Biochemist: Which surface of this Holophaga antibiotic biosynthesis monooxygenase does the nanobody cover?

The target is MIAIVANLHARPGEAPGLEAALRTMVRESCQEPGTLAYGFCREGDAFVVTEYYADESACKAHSEGPALKAFFGKAAPLLADAPVIFQAPLVDGFGFGAPKAH

The starting nanobody, our initial reference, is QVQLQESGGGVVGPGGSLRLACAFSGRTFNIFLLAWFRQTPGEERDFVAAILDPLGHTSYGDFVEGRFTITRDNAKNTVNLQMNFLKPEDTADYYCAAAVWRGGHMADTYWGQGTQVTVSS

Folding the sequences together gives this model.
Amino acid sequence: MIAIVANLHARPGEAPGLEAALRTMVRESCQEPGTLAYGFCREGDAFVVTEYYADESACKAHSEGPALKAFFGKAAPLLADAPVIFQAPLVDGFGFGAPKAH
Amino acid sequence: QVQLQESGGGVVGPGGSLRLACAFSGRTFNIFLLAWFRQTPGEERDFVAAILDPLGHTSYGDFVEGRFTITRDNAKNTVNLQMNFLKPEDTADYYCAAAVWRGGHMADTYWGQGTQVTVSS
């Protein structure tokens, strides 16, 4: 299982647009078989995205997939700074086998 | 630690084309994002285009309207901007930028010195 935490920072006034793009990303990622969880939170212009993948193959499929391609196309102009991304194998946790609801 | 050098700027008539190139050198292994920006005197920098390296996903500023294409040349270690159907409002200094992983809070961003594009009527 692979975990990703991405820190995004919107330009002043662009946070609503970035939120809309992330909401679309959540809906599209829900359709990906190997994407176990995908969510985000927002405080002002700061966003944190949390992502969990079954294995490296699932993570690669997401990274090369249409959902991320569409997100980057819309979101990159809205960012104040480059994203800060942490990616590692999950060491321990629970709740990742639950059926997705959408 | 990363040096960037732009080339390909010049003078062209309206509707013309130019190809900008940005060559990278130094410690380039942590680059994850490559971009082009532009600036006119008295204005802030405008986002032109970006590409995720090595994934290849692209993004463009709204004013590009399909006229520009960003590409990565792994063999030459360059990022290129093909500019078609140029308009007088595209006249600016064009800057290449690279974002490099640092960890912690923000990535380090490195900039080139710029290349002038002039679209004369």
């Amino acid at each position: 299982m692979i975990a990703i935490v991405a820190n995004l920072h919107a330009r002043p006034g662009e946070a609503p647009g970035l939120e809309a793009a992330l909401r679309t990303m959540v809906r599209e990622s829900c359709q990906e078989p190997g994407t176990l969880a995908y969510g985000f939170c927002r405080e002002g212009d700061a966003f944190v995205v949390t992502e969990y993948y079954a294995d490296e193959s699932a993570c690669k499929a997401h990274s090369e997939g249409p959902a991320l391609k569409a997100f980057f196309g819309k979101a990159a102009p809205l960012l104040a700074d480059a994203p800060v991304i942490f990616q590692a194998p999950l060491v321990d946790g629970f709740g990742f086998g639950a059926p997705k609801a959408h | 630690q990363v040096q960037l050098q732009e080339s390909g700027g010049g003078v062209v008539g309206p509707g013309g084309s130019l190809r900008l190139a940005c060559a990278f050198s130094g410690r380039t292994f942590n680059i994850f994002l490559l971009a082009w920006f532009r600036q006119t005197p008295g204005e802030e920098r405008d986002f032109v285009a970006a590409i995720l390296d090595p994934l290849g996903h692209t993004s463009y500023g709204d004013f590009v309207e399909g006229r520009f294409t960003i590409t990565r040349d792994n063999a030459k270690n360059t990022v290129n901007l093909q500019m078609n159907f140029l308009k007088p409002e595209d006249t600016a200094d064009y800057y290449c930028a690279a974002a490099v992983w640092r960890g912690g809070h923000m990535a380090d961003t490195y900039w080139g010195q710029g290349t002038q594009v002039t679209v004369s009527s």

Structural biologist: It covers a helical stretch from target Ser63 to Pro77, mainly with CDR2, and the following loop and strand, with CDR1 and CDR3. Numbering is sequential along each chain. All structures and binding effects here are inferred by computation, not observed.

Biochemist: Take Ile51Ser with Leu55Phe in the nanobody's CDR2. Ile51 grazes target Phe72, and Leu55 rests on Ser63.

Structural biologist: Predicted affinity is much lower, with no reliable pose. Ile51 may support the loop, or phenylalanine may be too bulky.

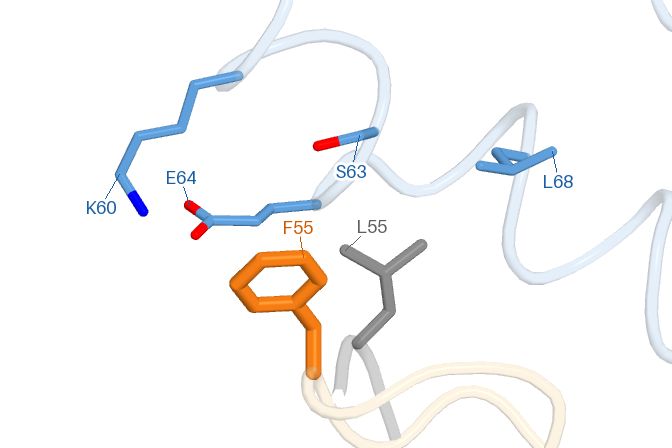
Leu55Phe overlaid on the reference pose near target Ser63 and Glu64, with the old side chain gray, the new orange and the target blue. Here and below, any dashes link polar atoms that lie close in one sampled model; a bond that most other predictions lack is treated as absent in the text.

Biochemist: What about Leu33Lys, Thr58Val and Ala99Gly? Leu33 lies against target Phe72, Thr58 brushes Phe72 and Gly73, and Ala99 skims Ala82.

Structural biologist: The combination is computed to be strongly unfavorable. Its placement is uncertain, but burying lysine's charge against Phe72 could be costly.

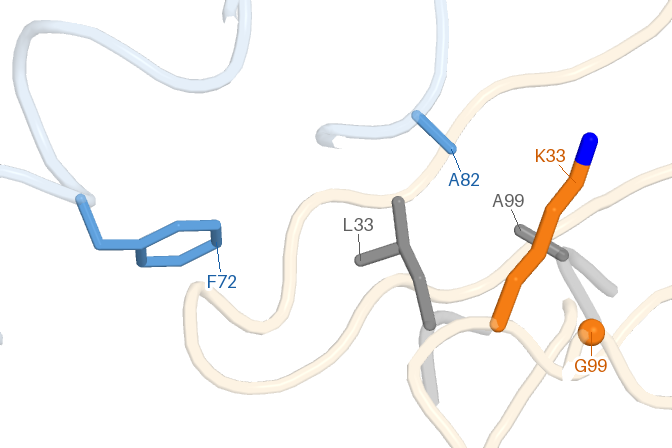
Leu33Lys and Ala99Gly with target Phe72 and Ala82.

Biochemist: And Phe32Tyr, Thr58Ile and Ala99Met? Phe32, in CDR1, covers target Ala82 and Pro83; the others touch only lightly.

Structural biologist: Predicted affinity decreases. Without a dependable pose, contacts cannot explain why.

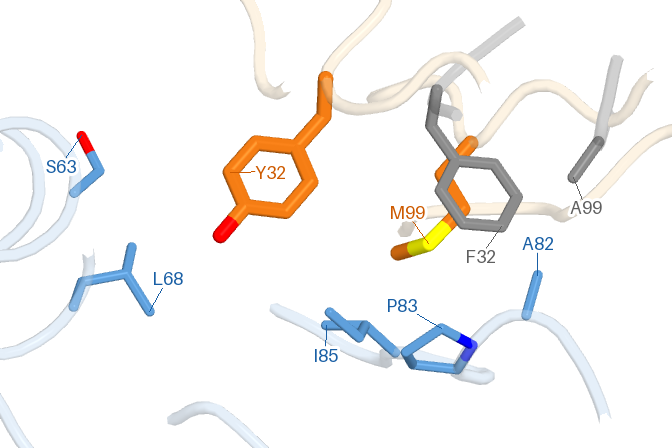
Phe32Tyr and Ala99Met near target Ala82, Pro83 and Ile85.

Biochemist: Suppose we make Ala50Ser, Leu52Phe and Ser59Tyr. All three sites meet target Phe72, and Ser59 hydrogen-bonds to the backbone there and at Gly73.

Structural biologist: Predicted affinity falls sharply. No convincing pose emerges; added rings may not fit so close to the helix.

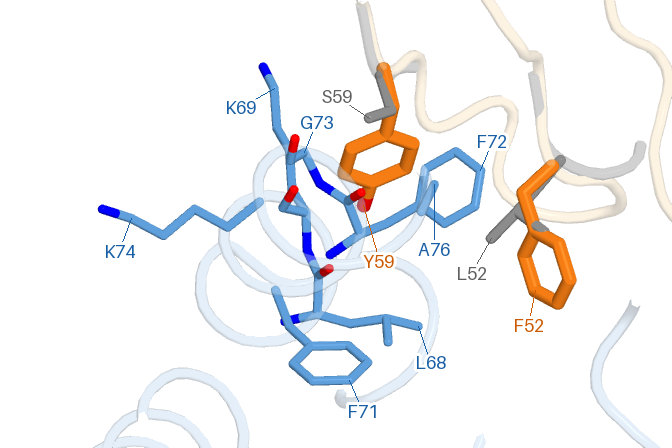
Ser59Tyr and Leu52Phe overlaid on the reference pose near target Phe72 and Gly73.

Biochemist: How about Phe32Tyr, His57Ala and Met106Arg? Phe32 covers target Ala82 and Pro83, and Met106 grazes Val84. His57 bonds to Ser63's backbone and contacts Glu64, Leu68, Lys69 and Phe72.

Structural biologist: This mutant is computed to be unfavorable. Its pose is unresolved, and no single mutation can be blamed.

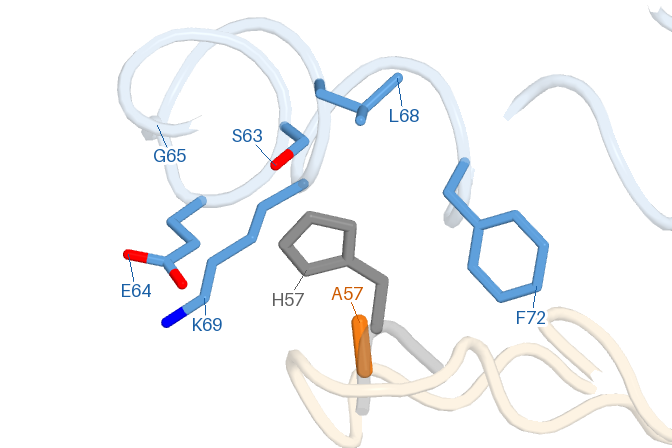
His57Ala with target Ser63, Glu64, Leu68, Lys69 and Phe72.

Biochemist: What of Leu33Trp, Ala50Leu and Met106Pro? Leu33 and Ala50 adjoin target Phe72, while Met106 skims Val84.

Structural biologist: Predicted affinity is lower, with no trustworthy pose. Crowding around Phe72 is plausible, as is proline distorting CDR3.

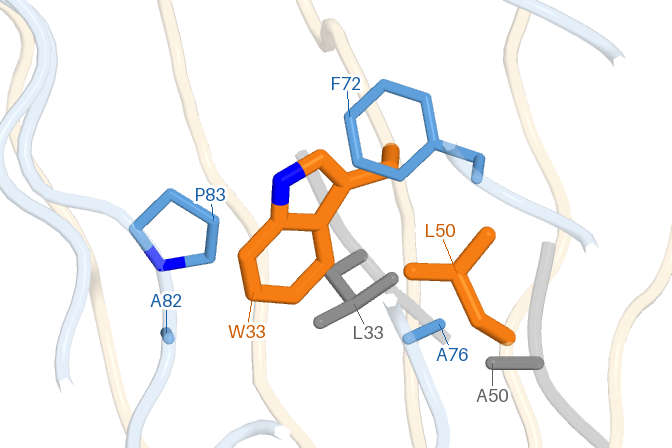
Leu33Trp and Ala50Leu near target Phe72.

Biochemist: Consider Phe32Tyr, Ser59Ala and His105Tyr. Phe32 sits on target Ala82 and Pro83, Ser59 bonds to the helix backbone, and His105 brushes Val84.

Structural biologist: Predicted affinity increases greatly, and this becomes the reference. Tyr32 hydrogen-bonds to Pro83's backbone, Ala59 still fits against Phe72 and Gly73, and Tyr105 lies on Val84 and Phe86. Better coverage of the hydrophobic strand may outweigh serine's lost bonds, though the credit cannot be divided.

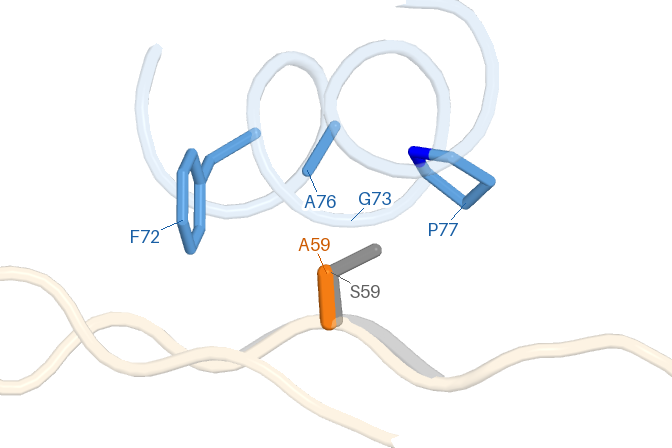
Ser59Ala with target Phe72, Gly73, Ala76 and Pro77.

Biochemist: From there, take Leu55Ser, Ala99Thr and Ala107Ser. Leu55 meets target Ser63; the alanines graze Ala82 and Val84, respectively.

Structural biologist: These are computed to be favorable and join the reference. Ser55 contacts Glu64, Thr99 settles on Ala82, and Ser107 still only skims Val84. Tyr32 loses its bond, but the nanobody's Gly104 and Met106 form backbone hydrogen bonds with target Gln87 and Ile85. That strand pairing may explain the gain.

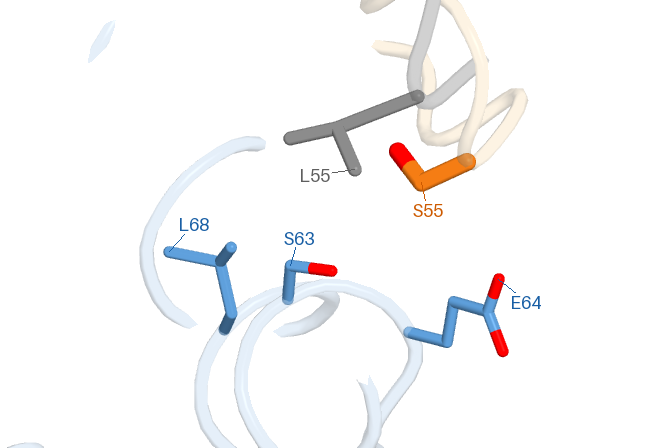
Leu55Ser with target Ser63, Glu64 and Leu68.

Biochemist: How do Ile51Met, His57Lys and Met106Tyr fare? Ile51 brushes target Phe72, His57 bonds to Ser63 along the helix, and Met106 contacts Pro83 and pairs with Ile85.

Structural biologist: Predicted affinity drops steeply, leaving no credible pose. Lysine near target Lys69 might be repelled, but that is conjecture.

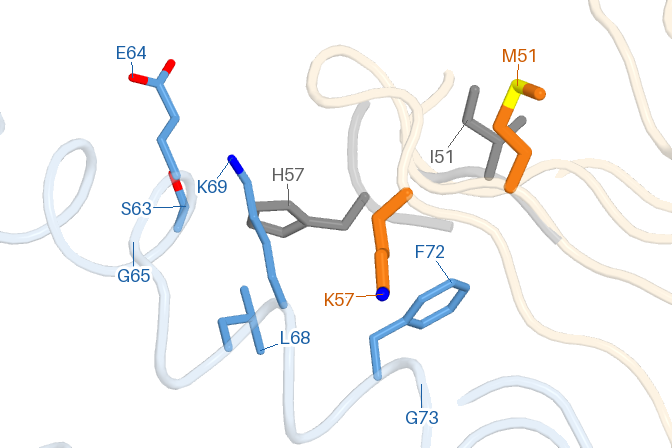
His57Lys and Ile51Met near target Ser63, Lys69 and Phe72.

Biochemist: And Leu52Tyr, Ala59Val and Gly104Asp? Leu52 and Ala59 press on target Phe72, and Gly104 pairs with Gln87.

Structural biologist: They are computed to be highly unfavorable. The pose is undetermined; extra bulk against the helix is a possible cause.

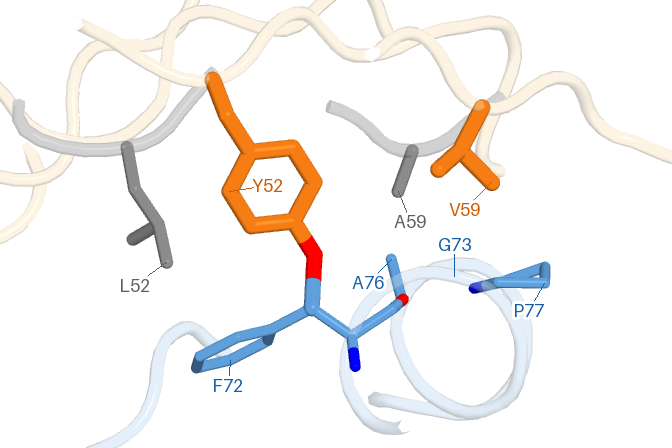
Ala59Val and Leu52Tyr near target Phe72 and Gly73.

Biochemist: What happens with Leu52Met, Tyr105Phe and Met106Phe? Leu52 touches target Phe72, Tyr105 touches Phe86, and Met106 holds Pro83 and Ile85.

Structural biologist: Predicted affinity is lower. Met52 adds Leu68, but Phe105 only grazes the strand, Phe106 moves onto Val84 and Phe86, and the nanobody's Ser107 takes over pairing with Ile85. Weaker packing at 105 may contribute.

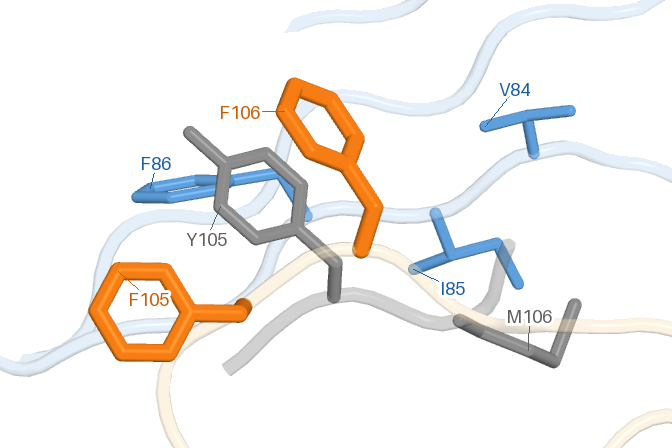
Met106Phe and Tyr105Phe with target Val84, Ile85 and Phe86, the old binder overlaid on the new pose.

Biochemist: Then Ser55Gly, Ala59Ser and Gly104Pro? Ser55 contacts target Glu64, Ala59 contacts Phe72 and Gly73, and Gly104 bonds to Gln87.

Structural biologist: Predicted affinity decreases. Ser59 regains its helix hydrogen bonds, but Gly55 makes little contact, and the nanobody's Met106 leaves Ile85. Pro104 rests on Phe86; lacking an amide hydrogen, it may disrupt strand pairing.

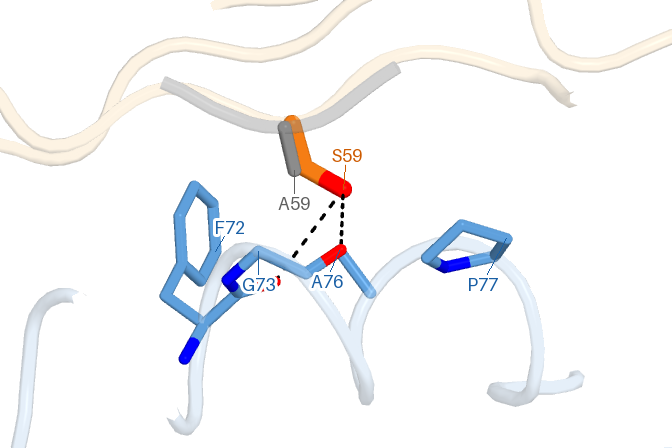
Ala59Ser with target Phe72, Gly73, Ala76 and Pro77.

Biochemist: What about Pro54Val and Trp101Phe? Pro54 has no consistent contact, and Trp101 leans on target Ile85.

Structural biologist: Predicted affinity is higher, so both enter the reference. Phe101 reaches Ile85 and Gln87, while Val54 brushes Glu64. The nanobody's His57 gains a bond to Gly65's backbone, although Gly104 loses its bond to Gln87. A smaller ring may seat better, or removing proline may relax CDR2.

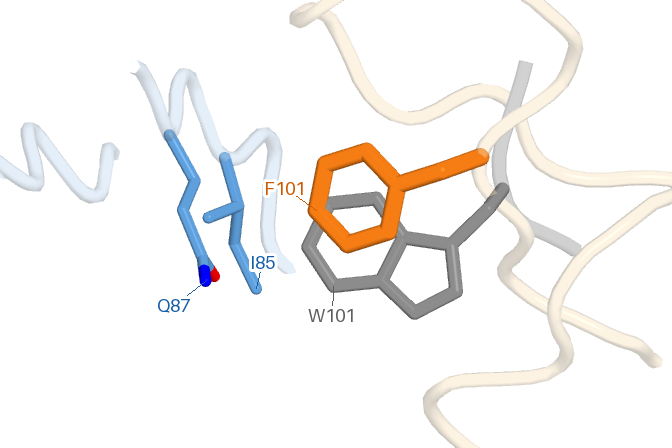
Trp101Phe with target Ile85 and Gln87.

Biochemist: How about His57Ala with Gly104Glu? His57 bonds to target Ser63 and Gly65 and touches Glu64 and Lys69; Gly104 now lacks a stable partner.

Structural biologist: Predicted affinity is essentially unchanged, and the reference stays. Ala57 keeps only Lys69, and Glu104 finds no lasting contact. Histidine's bonds seem dispensable here, unless the mutations offset each other.

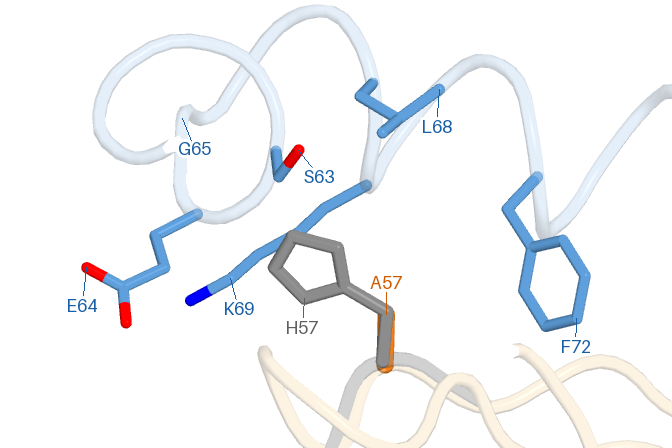
His57Ala with target Ser63, Glu64, Gly65 and Lys69.

Biochemist: Take Leu33Asn, Ser55Pro and Phe101Glu. Leu33 bridges target Phe72 and Pro83, Ser55 meets Glu64, and Phe101 covers Ile85 and Gln87.

Structural biologist: Predicted affinity is far lower, with no well-defined pose. Polar groups probably serve those hydrophobic contacts poorly.

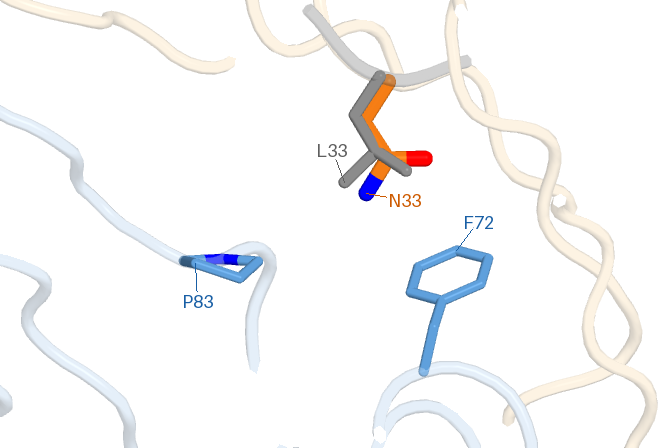
Leu33Asn with target Phe72 and Pro83.

Biochemist: And Tyr32Val, Thr58Arg and Ala59Leu? Tyr32 now rests on target Ile85, Thr58 skims Phe72 and Gly73, and Ala59 sits against both.

Structural biologist: This is computed to be very unfavorable. The pose is unclear, but every mutant with a residue larger than serine at 59 fares badly, suggesting little room there.

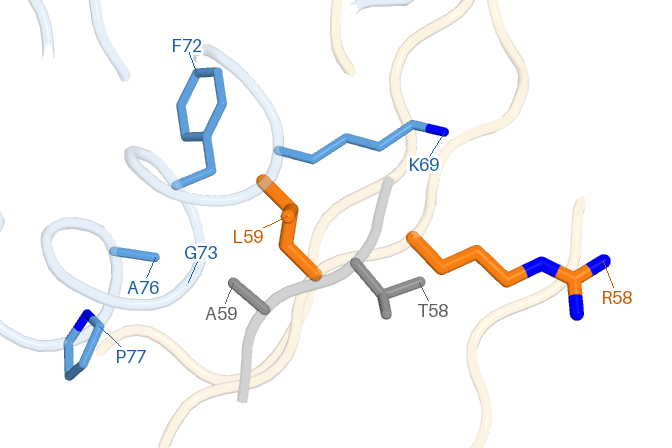
Ala59Leu and Thr58Arg near target Phe72 and Gly73.

Biochemist: Which design is best overall?

Structural biologist: The reference carrying Phe32Tyr, Pro54Val, Leu55Ser, Ser59Ala, Ala99Thr, Trp101Phe, His105Tyr and Ala107Ser. Its modelled interface is confident, and its predicted affinity is far higher than the starting nanobody's.

Its sequence is QVQLQESGGGVVGPGGSLRLACAFSGRTFNIYLLAWFRQTPGEERDFVAAILDVSGHTAYGDFVEGRFTITRDNAKNTVNLQMNFLKPEDTADYYCAATVFRGGYMSDTYWGQGTQVTVSS

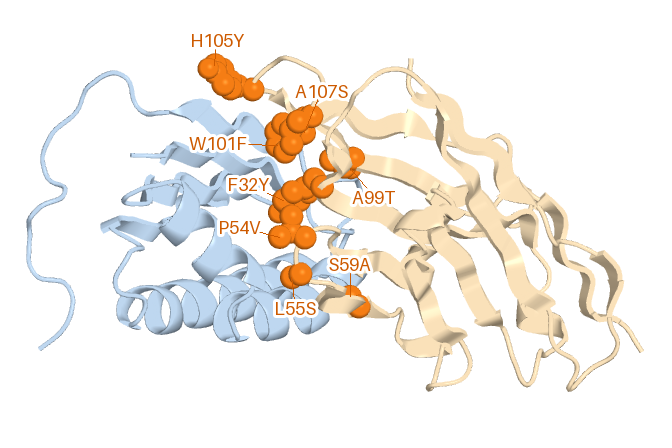
The final complex, with the target pale blue, the binder pale orange and side chains that differ from the start as orange spheres.

Biochemist: So what does this target want from a binder?

Structural biologist: The predictions favor compact nonpolar side chains around target Phe72, supplied by the nanobody's Leu33, Ala50, Leu52 and Ala59, with framework Phe47 on target Ala76 and Pro77. Along the strand, they favor aromatics: the nanobody's Tyr32 and Phe101 on target Ile85, and Tyr105 across Phe86 to Pro89. Backbone hydrogen bonds complete that contact, from binder Tyr105 to target Gln87 and binder Ser107 to target Ile85.

They disfavor added bulk at nanobody positions 50, 52 and 59, polar replacements for Leu33 or Phe101, and proline at 104 or 106. Since the mutations come in groups, each of these preferences remains an inference.